# Substitutions in a minibinder designed against EryC1

The target was the bacterial erythromycin biosynthesis sensory transduction protein EryC1.

Target sequence: MVVKFLDLHKQYLGIKEEVDKAIFEVIEKSAFIGGDAVESFEEEFSEFIGGGVKTLGVGNGSDALEIAIEALNLPKDSEVLVPANTFAASAEAVVRNGLKIVFVDCGADYTLDIEDLESKITPKTSAIMAVHLYGQSARMKEILELAKKHSLRVIEDCAQAHGARYNGQCVGSLGDIAAFSFYPGKNLGAYGDGGAIVSRDEALIKKCKCIARHGGLRKYEHEIVGRNSRLDGIQAAILRVKLKHLDSWNGRRREIAKLYMDGLSGIVGLPEVKKECECVWHLFVIRTQKRNELSQKLNQMGIETGLHYPICLPNTQAFSNKPYVVESKTPKAKAWESEILSLPMGEHLSDVEVGSVIKAINEAIG

Starting binder sequence: SAAAYRQLASNIRILLGMADRAYKRVDADDESPHEKRAYKEFHEAVSKDLEEKLAEVLVKVKEAELSEGS

The two are predicted to dock like this:
């Protein structure tokens, strides 16, 4: 039996009629760039997130982060607090905006450690990058309290957390501005590149749109130097269909996570689940001192796994000993790079498949 | 009409090109073998479906052309 890490084809087959119809409508109208599908998706995604947000579709998640940070107009060379354990795009967007990084350690929930975060705020700090890693919201109450106390902006990186909630509020509605990725394989993934910027602040969204549309809101009227970053109409049409299924797919992921939590308790390090959070389990990441051995044994049994991430950002060549990185200590993120292992997690999995993963891990370690 | 079907065929060809470019970009990324396999399987299935649809539309183009002006 092969337990797949990701199965886009199976997901597509389950919604094929809806997706094919939506794509065909775009094709018939020749609406490949912008148009009704993009505007409709933006409105529907805003309603899904709630909290009075507006949405701007963009070309990808990295563009979403870069444009969102640019729109905040942070002081040149100011410091942004960034989790050490995240995907590189979170840090890259900071540096590409001419800002400095201070890496912050994580807790057992894999999100920003609040005590470490607070200790690293300085007069040069201008913003916090709150990454909702692996599908669980960061500790947003504490983050927002610190941001208010120190006059900091809060950027939510929601690339792995479509539909996650913190105290009943959807991620993307909590900070000053949020970025989403719709890369294939995300909980809400298109069939190619896609991203979005979300904020309650309509002025920020308008500024982001200006940046994303060659520096102007009217064709050929360029108010600033911008870029070209657009969500394709085909991808928007696909996302509109998938958005209707997202809560159901996330519900299935929570069922799978419960099976893993119950079956692996006391065997491996498990992610801490906060009572304030409704996690969407983009990834299910365990910790073990036997990580490489376990990974090899699971692969030999046909169980696919991943590493998220094999090198924490401060240990990467791009962010080690660089003038744009302020020296800081992140011992948990560094220690865990050799311990973490991503198990198969997705709505494509049966209870039998999940049970076989649990059994295999108990036999390999127990 | 024949013109409507010709436009539809052209749009399906555009979509096939977009799908191929999207797949090639993802395949070039530093992704795990499992992710690359998942993207490849999906791309091959979608491309096959689109090519079959294109063939159906091209038949309708020919039928409409004969009806309208032959």
């Amino acid at each position: 039996m092969v337990v797949k890490f990701l199965d886009l084809h199976k997901q597509y087959l389950g919604i094929k009629e809806e997706v094919d119809k939506a794509i065909f409508e775009v094709i018939e109208k020749s609406a490949f760039i912008g148009g009704d599908a993009v505007e409709s998706f933006e409105e529907e995604f805003s309603e899904f997130i709630g909290g009075g947000v507006k949405t701007l579709g963009v070309g990808n998640g990295s563009d979403a982060l870069e444009i969102a940070i640019e729109a905040l107009n942070l002081p040149k060379d100011s410091e942004v607090l960034v989790p050490a354990n995240t995907f590189a795009a979170s840090a890259e967007a900071v540096v590409r905006n001419g800002l400095k990084i201070v890496f912050v350690d994580c807790g057992a929930d894999y999100t920003l450690d609040i005590e470490d975060l607070e200790s690293k705020i300085t007069p040069k700090t201008s913003a916090i990058m709150a990454v909702h890693l692996y599908g669980q919201s960061a500790r947003m109450k504490e983050i927002l309290e610190l941001a208010k106390k120190h006059s900091l902006r809060v950027i939510e990186d929601c690339a792995q957390a479509h539909g996650a909630r913190y105290n009943g509020q959807c991620v993307g509605s909590l900070g000053d501005i949020a970025a989403f990725s719709f890369y294939p394989g995300k909980n809400l993934g298109a069939y190619g590149d896609g991203g979005a910027i979300v904020s309650r602040d309509e002025a920020l969204i308008k500024k982001c749109k200006c940046i994303a549309r060659h520096g102007g809101l009217r064709k050929y009227e360029h108010e600033i130097v911008g870029r070209n970053s657009r969500l394709d109409g085909i991808q928007a049409a696909i996302l509109r269909v998938k958005l209707k299924h997202l809560d159901s797919w996330n519900g299935r992921r929570r069922e799978i996570a419960k099976l893993y939590m119950d079956g692996l308790s006391g065997i491996v390090g498990l992610p801490e689940v906060k009572k304030e959070c409704e996690c969407v389990w983009h990834l299910f990441v365990i910790r073990t001192q036997k990580r490489n051995e376990l990974s090899q044994k699971l692969n030999q049994m046909g169980i696919e796994t991943g590493l998220h991430y094999p090198i924490c950002l401060p240990n990467t060549q791009a962010f080690s000993n660089k003038p744009y990185v302020v020296e800081s200590k992140t011992p948990k993120a560094k220690a865990w790079e050799s311990e973490i292992l991503s198990l198969p997690m997705g709505e494509h999995l049966s209870d039998v498949e999940v049970g076989s993963v649990i059994k295999a891990i108990n036999e390999a370690i127990g | 009409s024949a013109a409507a079907y010709r436009q539809l065929a052209s749009n399906i060809r555009i979509l096939l090109g977009m799908a191929d470019r999207a797949y090639k970009r993802v395949d070039a990324d530093d992704e795990s073998p499992h992710e690359k396999r998942a993207y490849k399987e999906f791309h091959e299935a979608v491309s096959k479906d689109l090519e079959e649809k294109l063939a159906e539309v091209l038949v309708k183009v020919k039928e409409a052309e004969l009806s309208e002006g032959s």

All structures and all effects of sequence changes were predicted computationally, not measured.

1. With the starting design as the baseline, L15S replaced a leucine in binder helix 1 that touched target Ile27 and Ile234. The mutant ranked about level with the baseline. Ser15 reached only Ile27, suggesting that the hydrophobic contact with Ile234 contributed little.

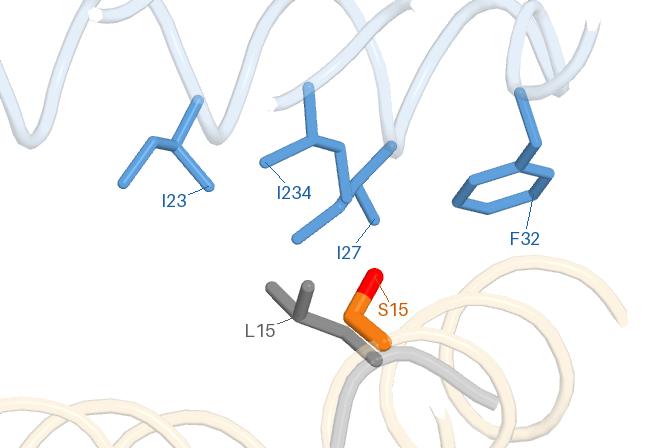
L15S, with the old side chain in gray, the new one in orange and target Ile23, Ile27, Phe32 and Ile234 in blue. The close-ups each come from a single predicted structure, whose polar contacts are dashed; only those that persist from model to model count as bonds in the text.

2. V26D put a carboxylate in place of a helix 1 valine that lay against target Tyr183. Predicted affinity fell. Asp26 made no persistent contact with the target, probably because a strongly hydrated group was a poor partner for the aromatic ring.

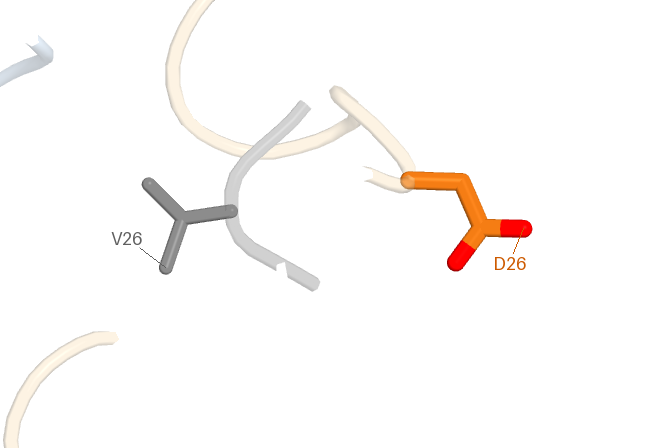
V26D, with the old binder superposed on the new pose and no target residue near enough to draw.

3. Binder Asn11, in helix 1, touched target Ile27 and Phe32 and hydrogen-bonded to Ser30 and the Ile27 backbone. The N11Y mutant scored below the baseline. Tyr11 kept only the packing against Ile27, and the binder also lost polar contacts from Glu31 and Asp49. The bulky ring apparently could not reproduce the small amide's bonding geometry.

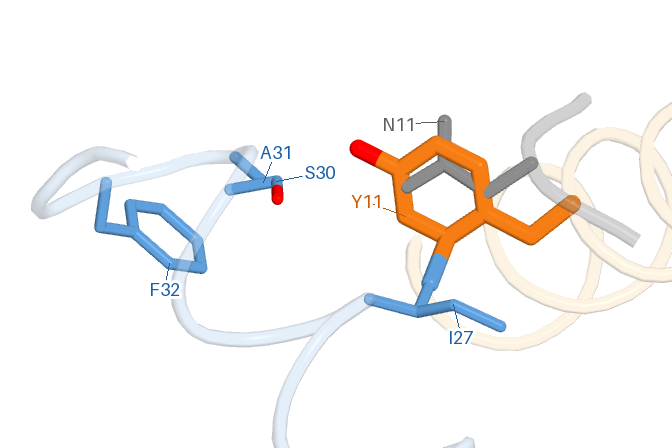
N11Y beside target Ile27, Ser30, Ala31 and Phe32.

4. D29I replaced the aspartate at the end of helix 1, which hydrogen-bonded to target Tyr183. This mutant ranked worse. Ile29 only grazed Tyr183, and binder Val26 and Glu31 lost their contacts with it, so the original bond may have helped seat the whole segment.

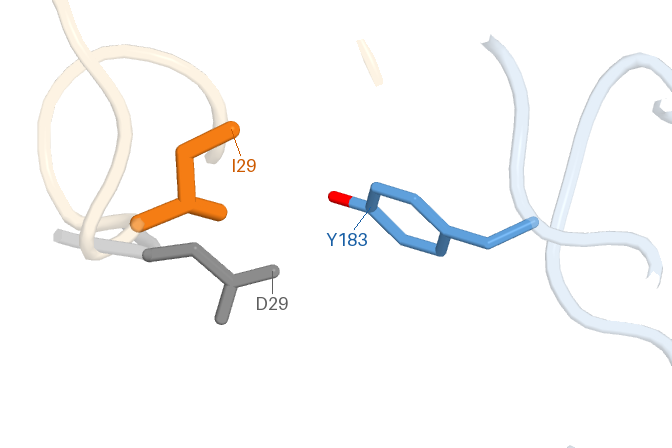
D29I beside target Tyr183.

5. N11L/E41R changed both the asparagine bonded to target Ile27 and Ser30 and a helix 2 glutamate that formed a salt bridge with target Lys4. The pair lowered predicted affinity. Leu11 touched Ile27 without hydrogen bonds, while Arg41 paired with target Glu304 but brought positive charge close to Lys4. Lost bonds, repulsion or both could have been responsible.

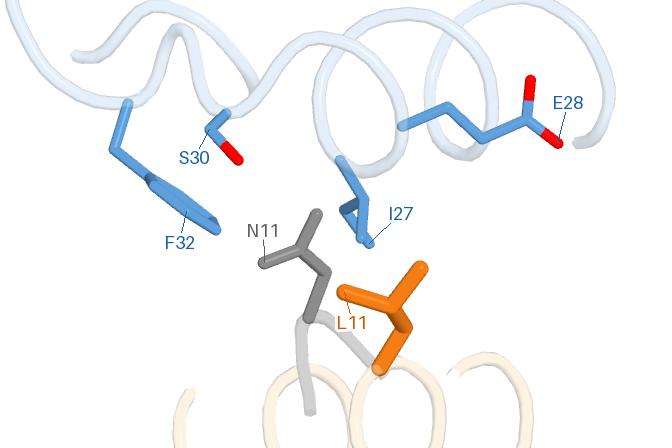
N11L with target Ile27, Glu28, Ser30 and Phe32.

6. Y39S shortened a helix 2 tyrosine that contacted target Leu6, Leu8 and Pro184 and hydrogen-bonded to the Pro184 backbone. It scored below the baseline. Ser39 made only marginal contact with target Leu8 and was presumably too short to fill this largely nonpolar site or reach the backbone.

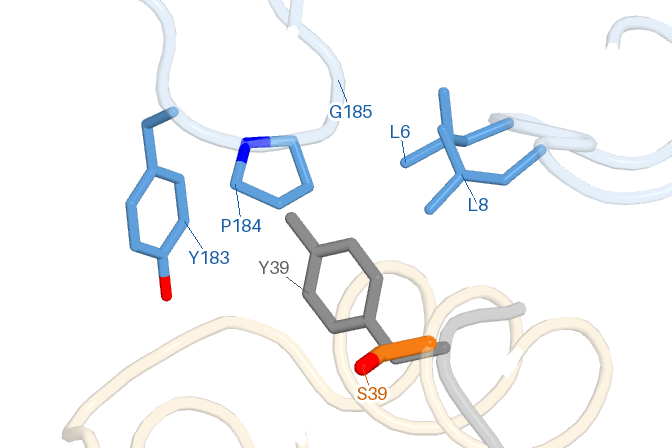
Y39S among target Leu6, Leu8, Tyr183, Pro184 and Gly185.

7. F42L exchanged a helix 2 phenylalanine, lodged against target Leu8, Tyr12 and Tyr191, for a smaller hydrophobic residue. Predicted affinity rose sharply, and the mutant became the baseline. Leu42 kept the same partners, while binder Ile12, Ala45 and Val46 gained contacts with target Ile27, Tyr12 and Tyr191, respectively. Although binder Tyr39 left target Leu6, the reduced bulk seemed to let the helices settle more closely.

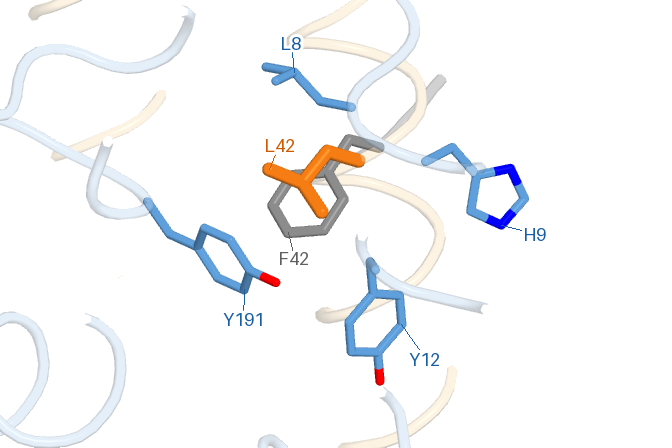
F42L among target Leu8, His9, Tyr12 and Tyr191.

8. D30M altered an aspartate in the binder's connecting loop that had no consistent target partner. The mutant ranked better and was carried forward as the baseline. Met30 rested against target Tyr183, where its flexible nonpolar chain probably buried more of the ring.

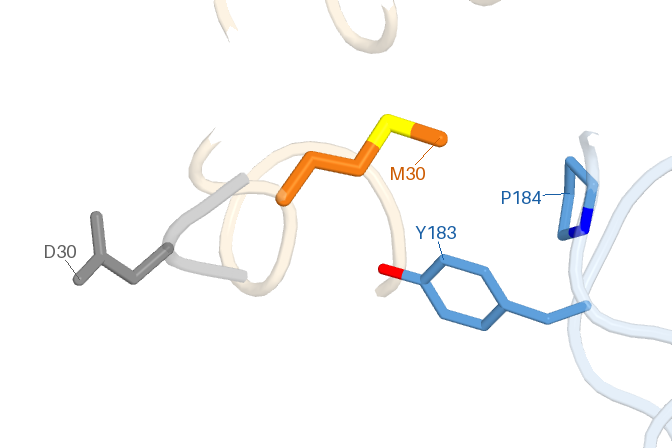
D30M near target Tyr183 and Pro184, with the old binder superposed on the new pose.

9. A19L enlarged a helix 1 alanine that lacked any lasting target contact. Predicted affinity was essentially unchanged, and the baseline was retained. Leu19 merely brushed target Ile234 and Gln235, apparently burying too little surface to matter.

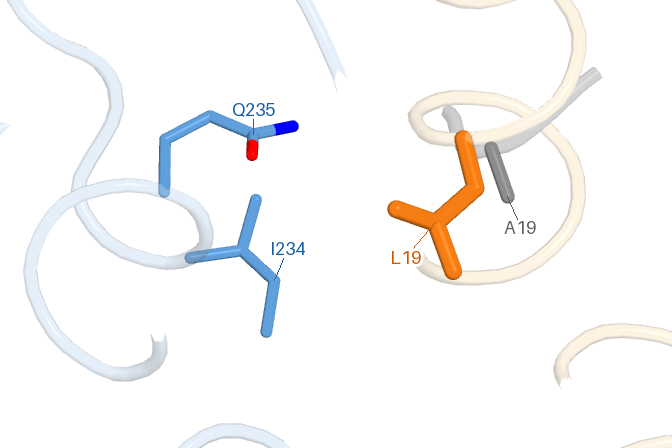
A19L near target Ile234 and Gln235.

10. V26Y placed an aromatic ring where binder Val26 now touched target Tyr183, Pro184 and Gly192. The mutant ranked worse. Tyr26 kept these partners and added hydrogen bonds to target Asp193, but binder Met18, Asp29 and Tyr39 lost interactions with target Phe32, Tyr183 and Leu8, respectively. Accommodating the ring may have cost more than the new bonds supplied.

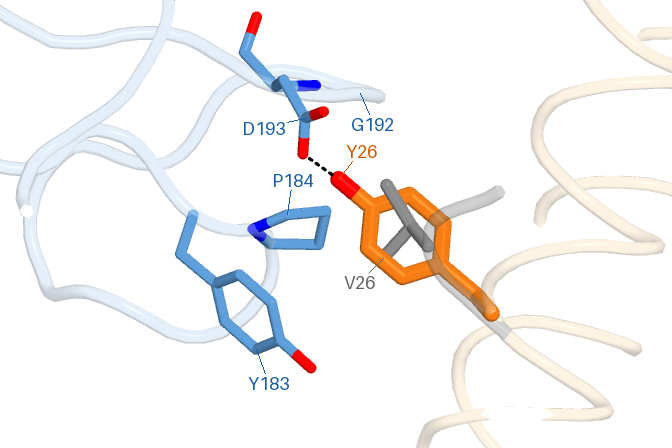
V26Y with target Tyr183, Pro184, Gly192 and Asp193.

11. V26T/Y39E changed the same valine together with binder Tyr39, which now contacted target Leu8, Pro184 and Tyr191 and bonded to the Tyr191 backbone. Predicted affinity fell steeply. Thr26 preserved the valine's contacts and added a backbone hydrogen bond to target Tyr183, whereas Glu39 retained only Pro184. A charge in the tyrosine's nonpolar site was a plausible cause, although neither substitution was tested alone.

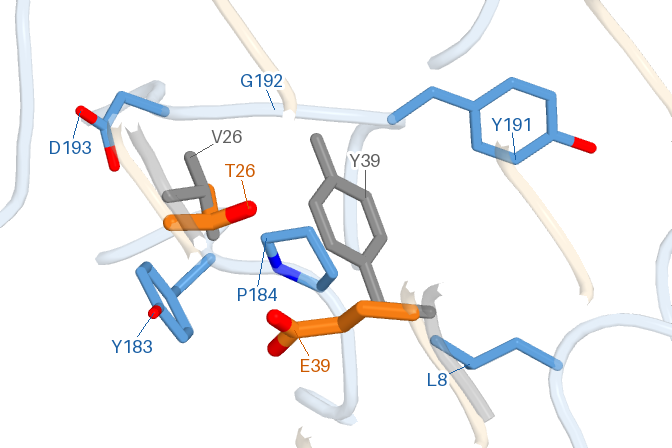
V26T/Y39E with target Leu8, Tyr183, Pro184, Tyr191, Gly192 and Asp193.

12. R37H/D49W replaced two helix 2 residues: Arg37, salt-bridged to target Glu304, and Asp49, which bonded to target Tyr12 and paired with Lys16 but lay near the like-charged Asp20. The mutant scored on a par with the baseline and was not kept. His37 disengaged, while Trp49 hydrogen-bonded to Asp20 and covered target Ile23 and Phe24. New packing may have offset the lost salt bridges.

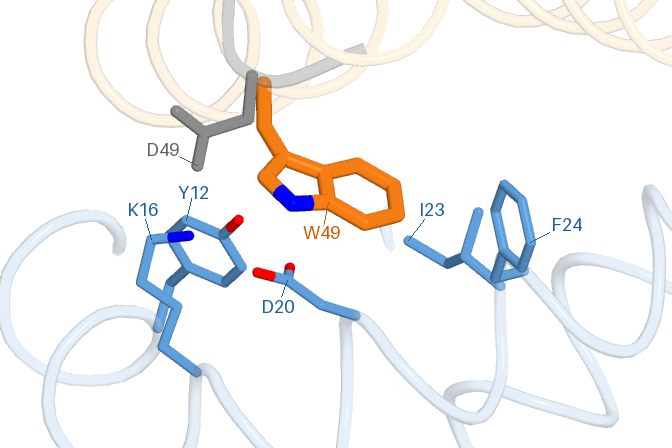
D49W with target Tyr12, Lys16, Asp20, Ile23 and Phe24.

13. H34F/K53Y changed a helix 2 histidine touching target Phe5 and Glu304 and a lysine lying against target Phe24. The ranking hardly moved, and the baseline stood. Both new rings kept their predecessors' partners, suggesting that the original side chains already supplied the useful packing.

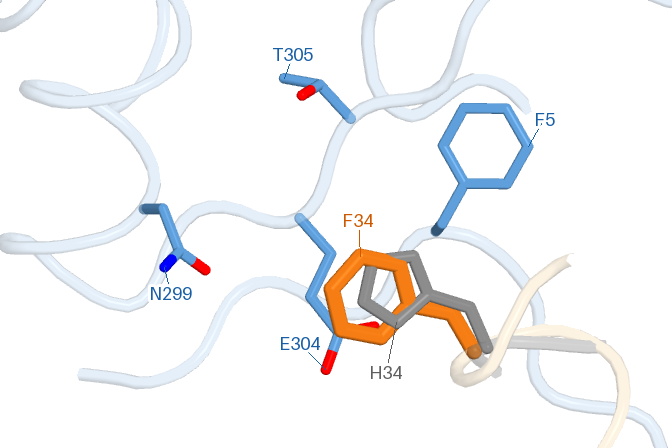
H34F with target Phe5, Asn299, Glu304 and Thr305.

14. N11W/I14W introduced tryptophans on successive turns of helix 1, where both original residues touched target Phe32 and Asn11 bonded to target Ile27 and Ser30. This combination scored below the baseline. Trp11 met Ile27 and Ser30 without hydrogen bonds, Trp14 found no stable partner, and binder Met18 also lost Phe32. The rings were probably too large for this surface.

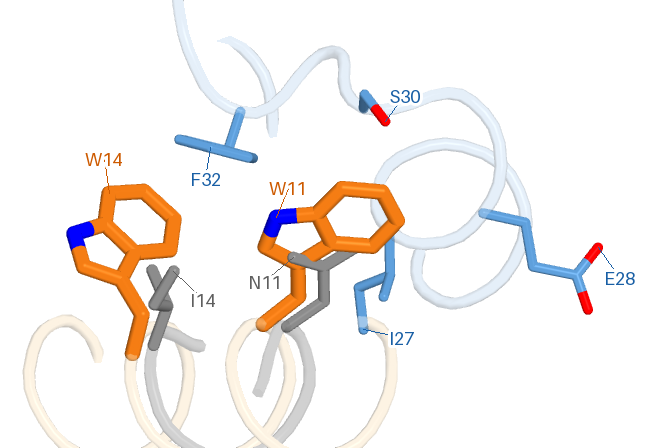
N11W/I14W with target Ile27, Glu28, Ser30 and Phe32.

15. I14V/Y39I trimmed the isoleucine facing target Phe32 and replaced the tyrosine set among target Leu8, Pro184 and Tyr191. Predicted affinity fell. Val14 still touched Phe32, and Ile39 reached Leu8 and Pro184, but both the packing and the hydrogen bond with Tyr191 disappeared. The contacts thus pointed toward position 39.

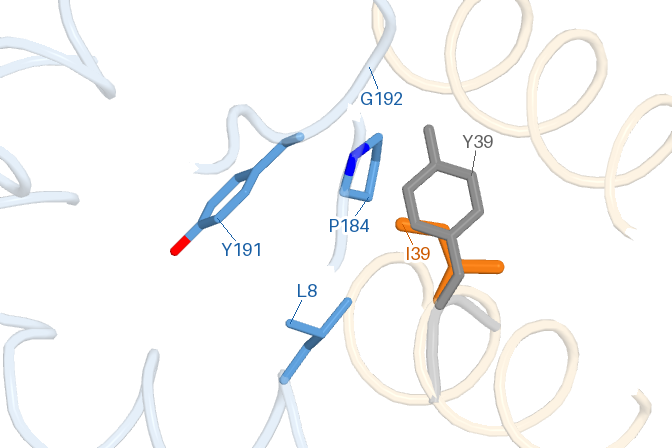
Y39I in the double mutant, with target Leu8, Pro184, Tyr191 and Gly192.

16. Y39I alone removed the same tyrosine, bonded to the target Tyr191 backbone, while leaving binder Ile14 intact. It too ranked worse than the baseline. Ile39 touched only target Pro184. This substitution was therefore sufficient for a loss, probably because isoleucine lacked the tyrosine's reach and hydroxyl.

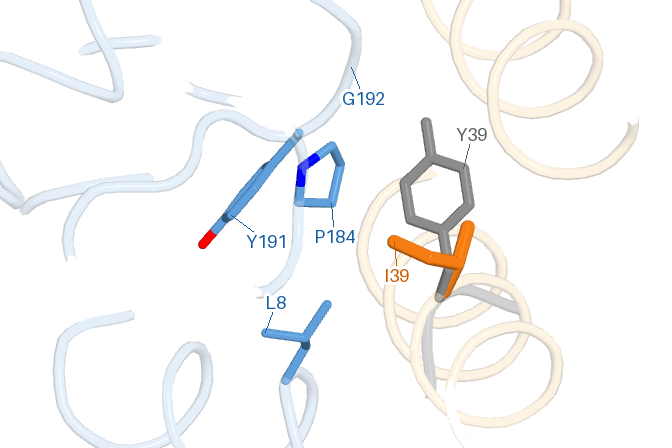
Y39I alone, with target Leu8, Pro184, Tyr191 and Gly192.

17. L15A/D49V shortened the leucine touching target Ile27 and Ile234 and removed the carboxylate near target Tyr12, Lys16 and Asp20. The mutant scored above the baseline and replaced it. Ala15 retained Ile27 and Val49 met target Phe24, although binder Asn11 lost its bond to target Ser30 and binder Glu41 its salt bridge to target Lys4. Relief of repulsion from Asp20, together with nonpolar packing, may have explained the gain, but neither substitution was isolated.

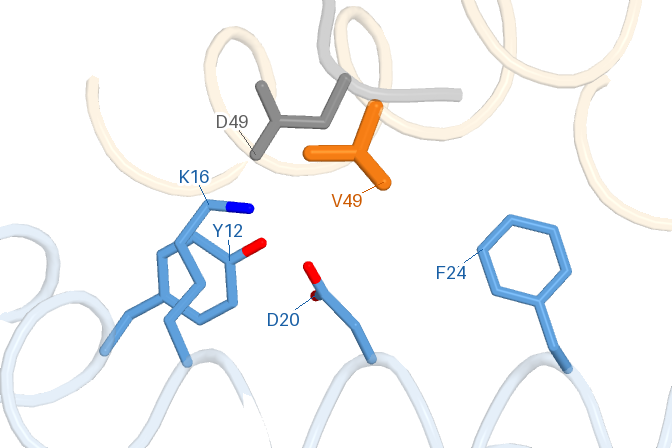
D49V with target Tyr12, Lys16, Asp20 and Phe24.

The best design overall carried L15A/D30M/F42L/D49V. It ranked far better than the starting design, and its interface was predicted with confidence.

Final binder sequence: SAAAYRQLASNIRIALGMADRAYKRVDADMESPHEKRAYKELHEAVSKVLEEKLAEVLVKVKEAELSEGS

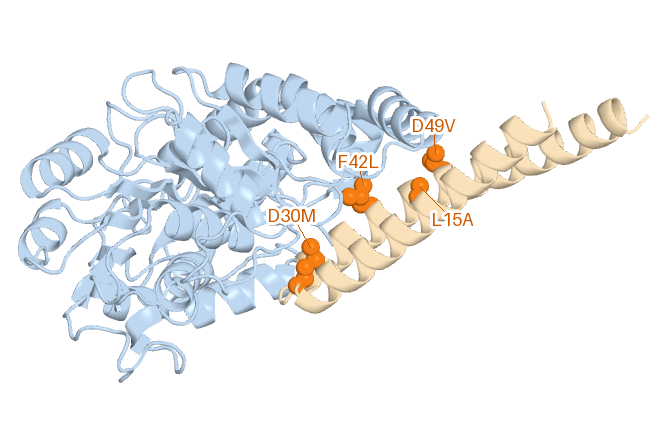
The final complex, with the target in pale blue, the binder in pale orange and side chains that differ from the start as orange spheres.

The predictions favored closely fitted nonpolar side chains supported by a few specific hydrogen bonds. On binder helix 2, they favored tyrosine at position 39, reaching target Leu8, Pro184 and the Tyr191 backbone, and strongly preferred leucine to phenylalanine at position 42, beside target Tyr12 and Tyr191. Around target Tyr183, the preferred binder residues were a compact valine at 26, a hydrogen-bonding aspartate at 29 and a methionine at 30. At target Ile27 and Phe32, the predictions favored the small amide of binder Asn11, with Ile14 and Met18 providing neighboring nonpolar contacts. Valine at binder position 49, facing target Phe24, was favored in combination with alanine at 15.

The changes to avoid, according to the predictions, were charge or bulk at binder position 26, large hydrophobic residues at 11, loss of the hydrogen bond at 29, and replacement of Tyr39 with shorter or acidic side chains. Added bulk at 19 and the paired aromatic substitutions at 34 and 53 brought no clear predicted benefit.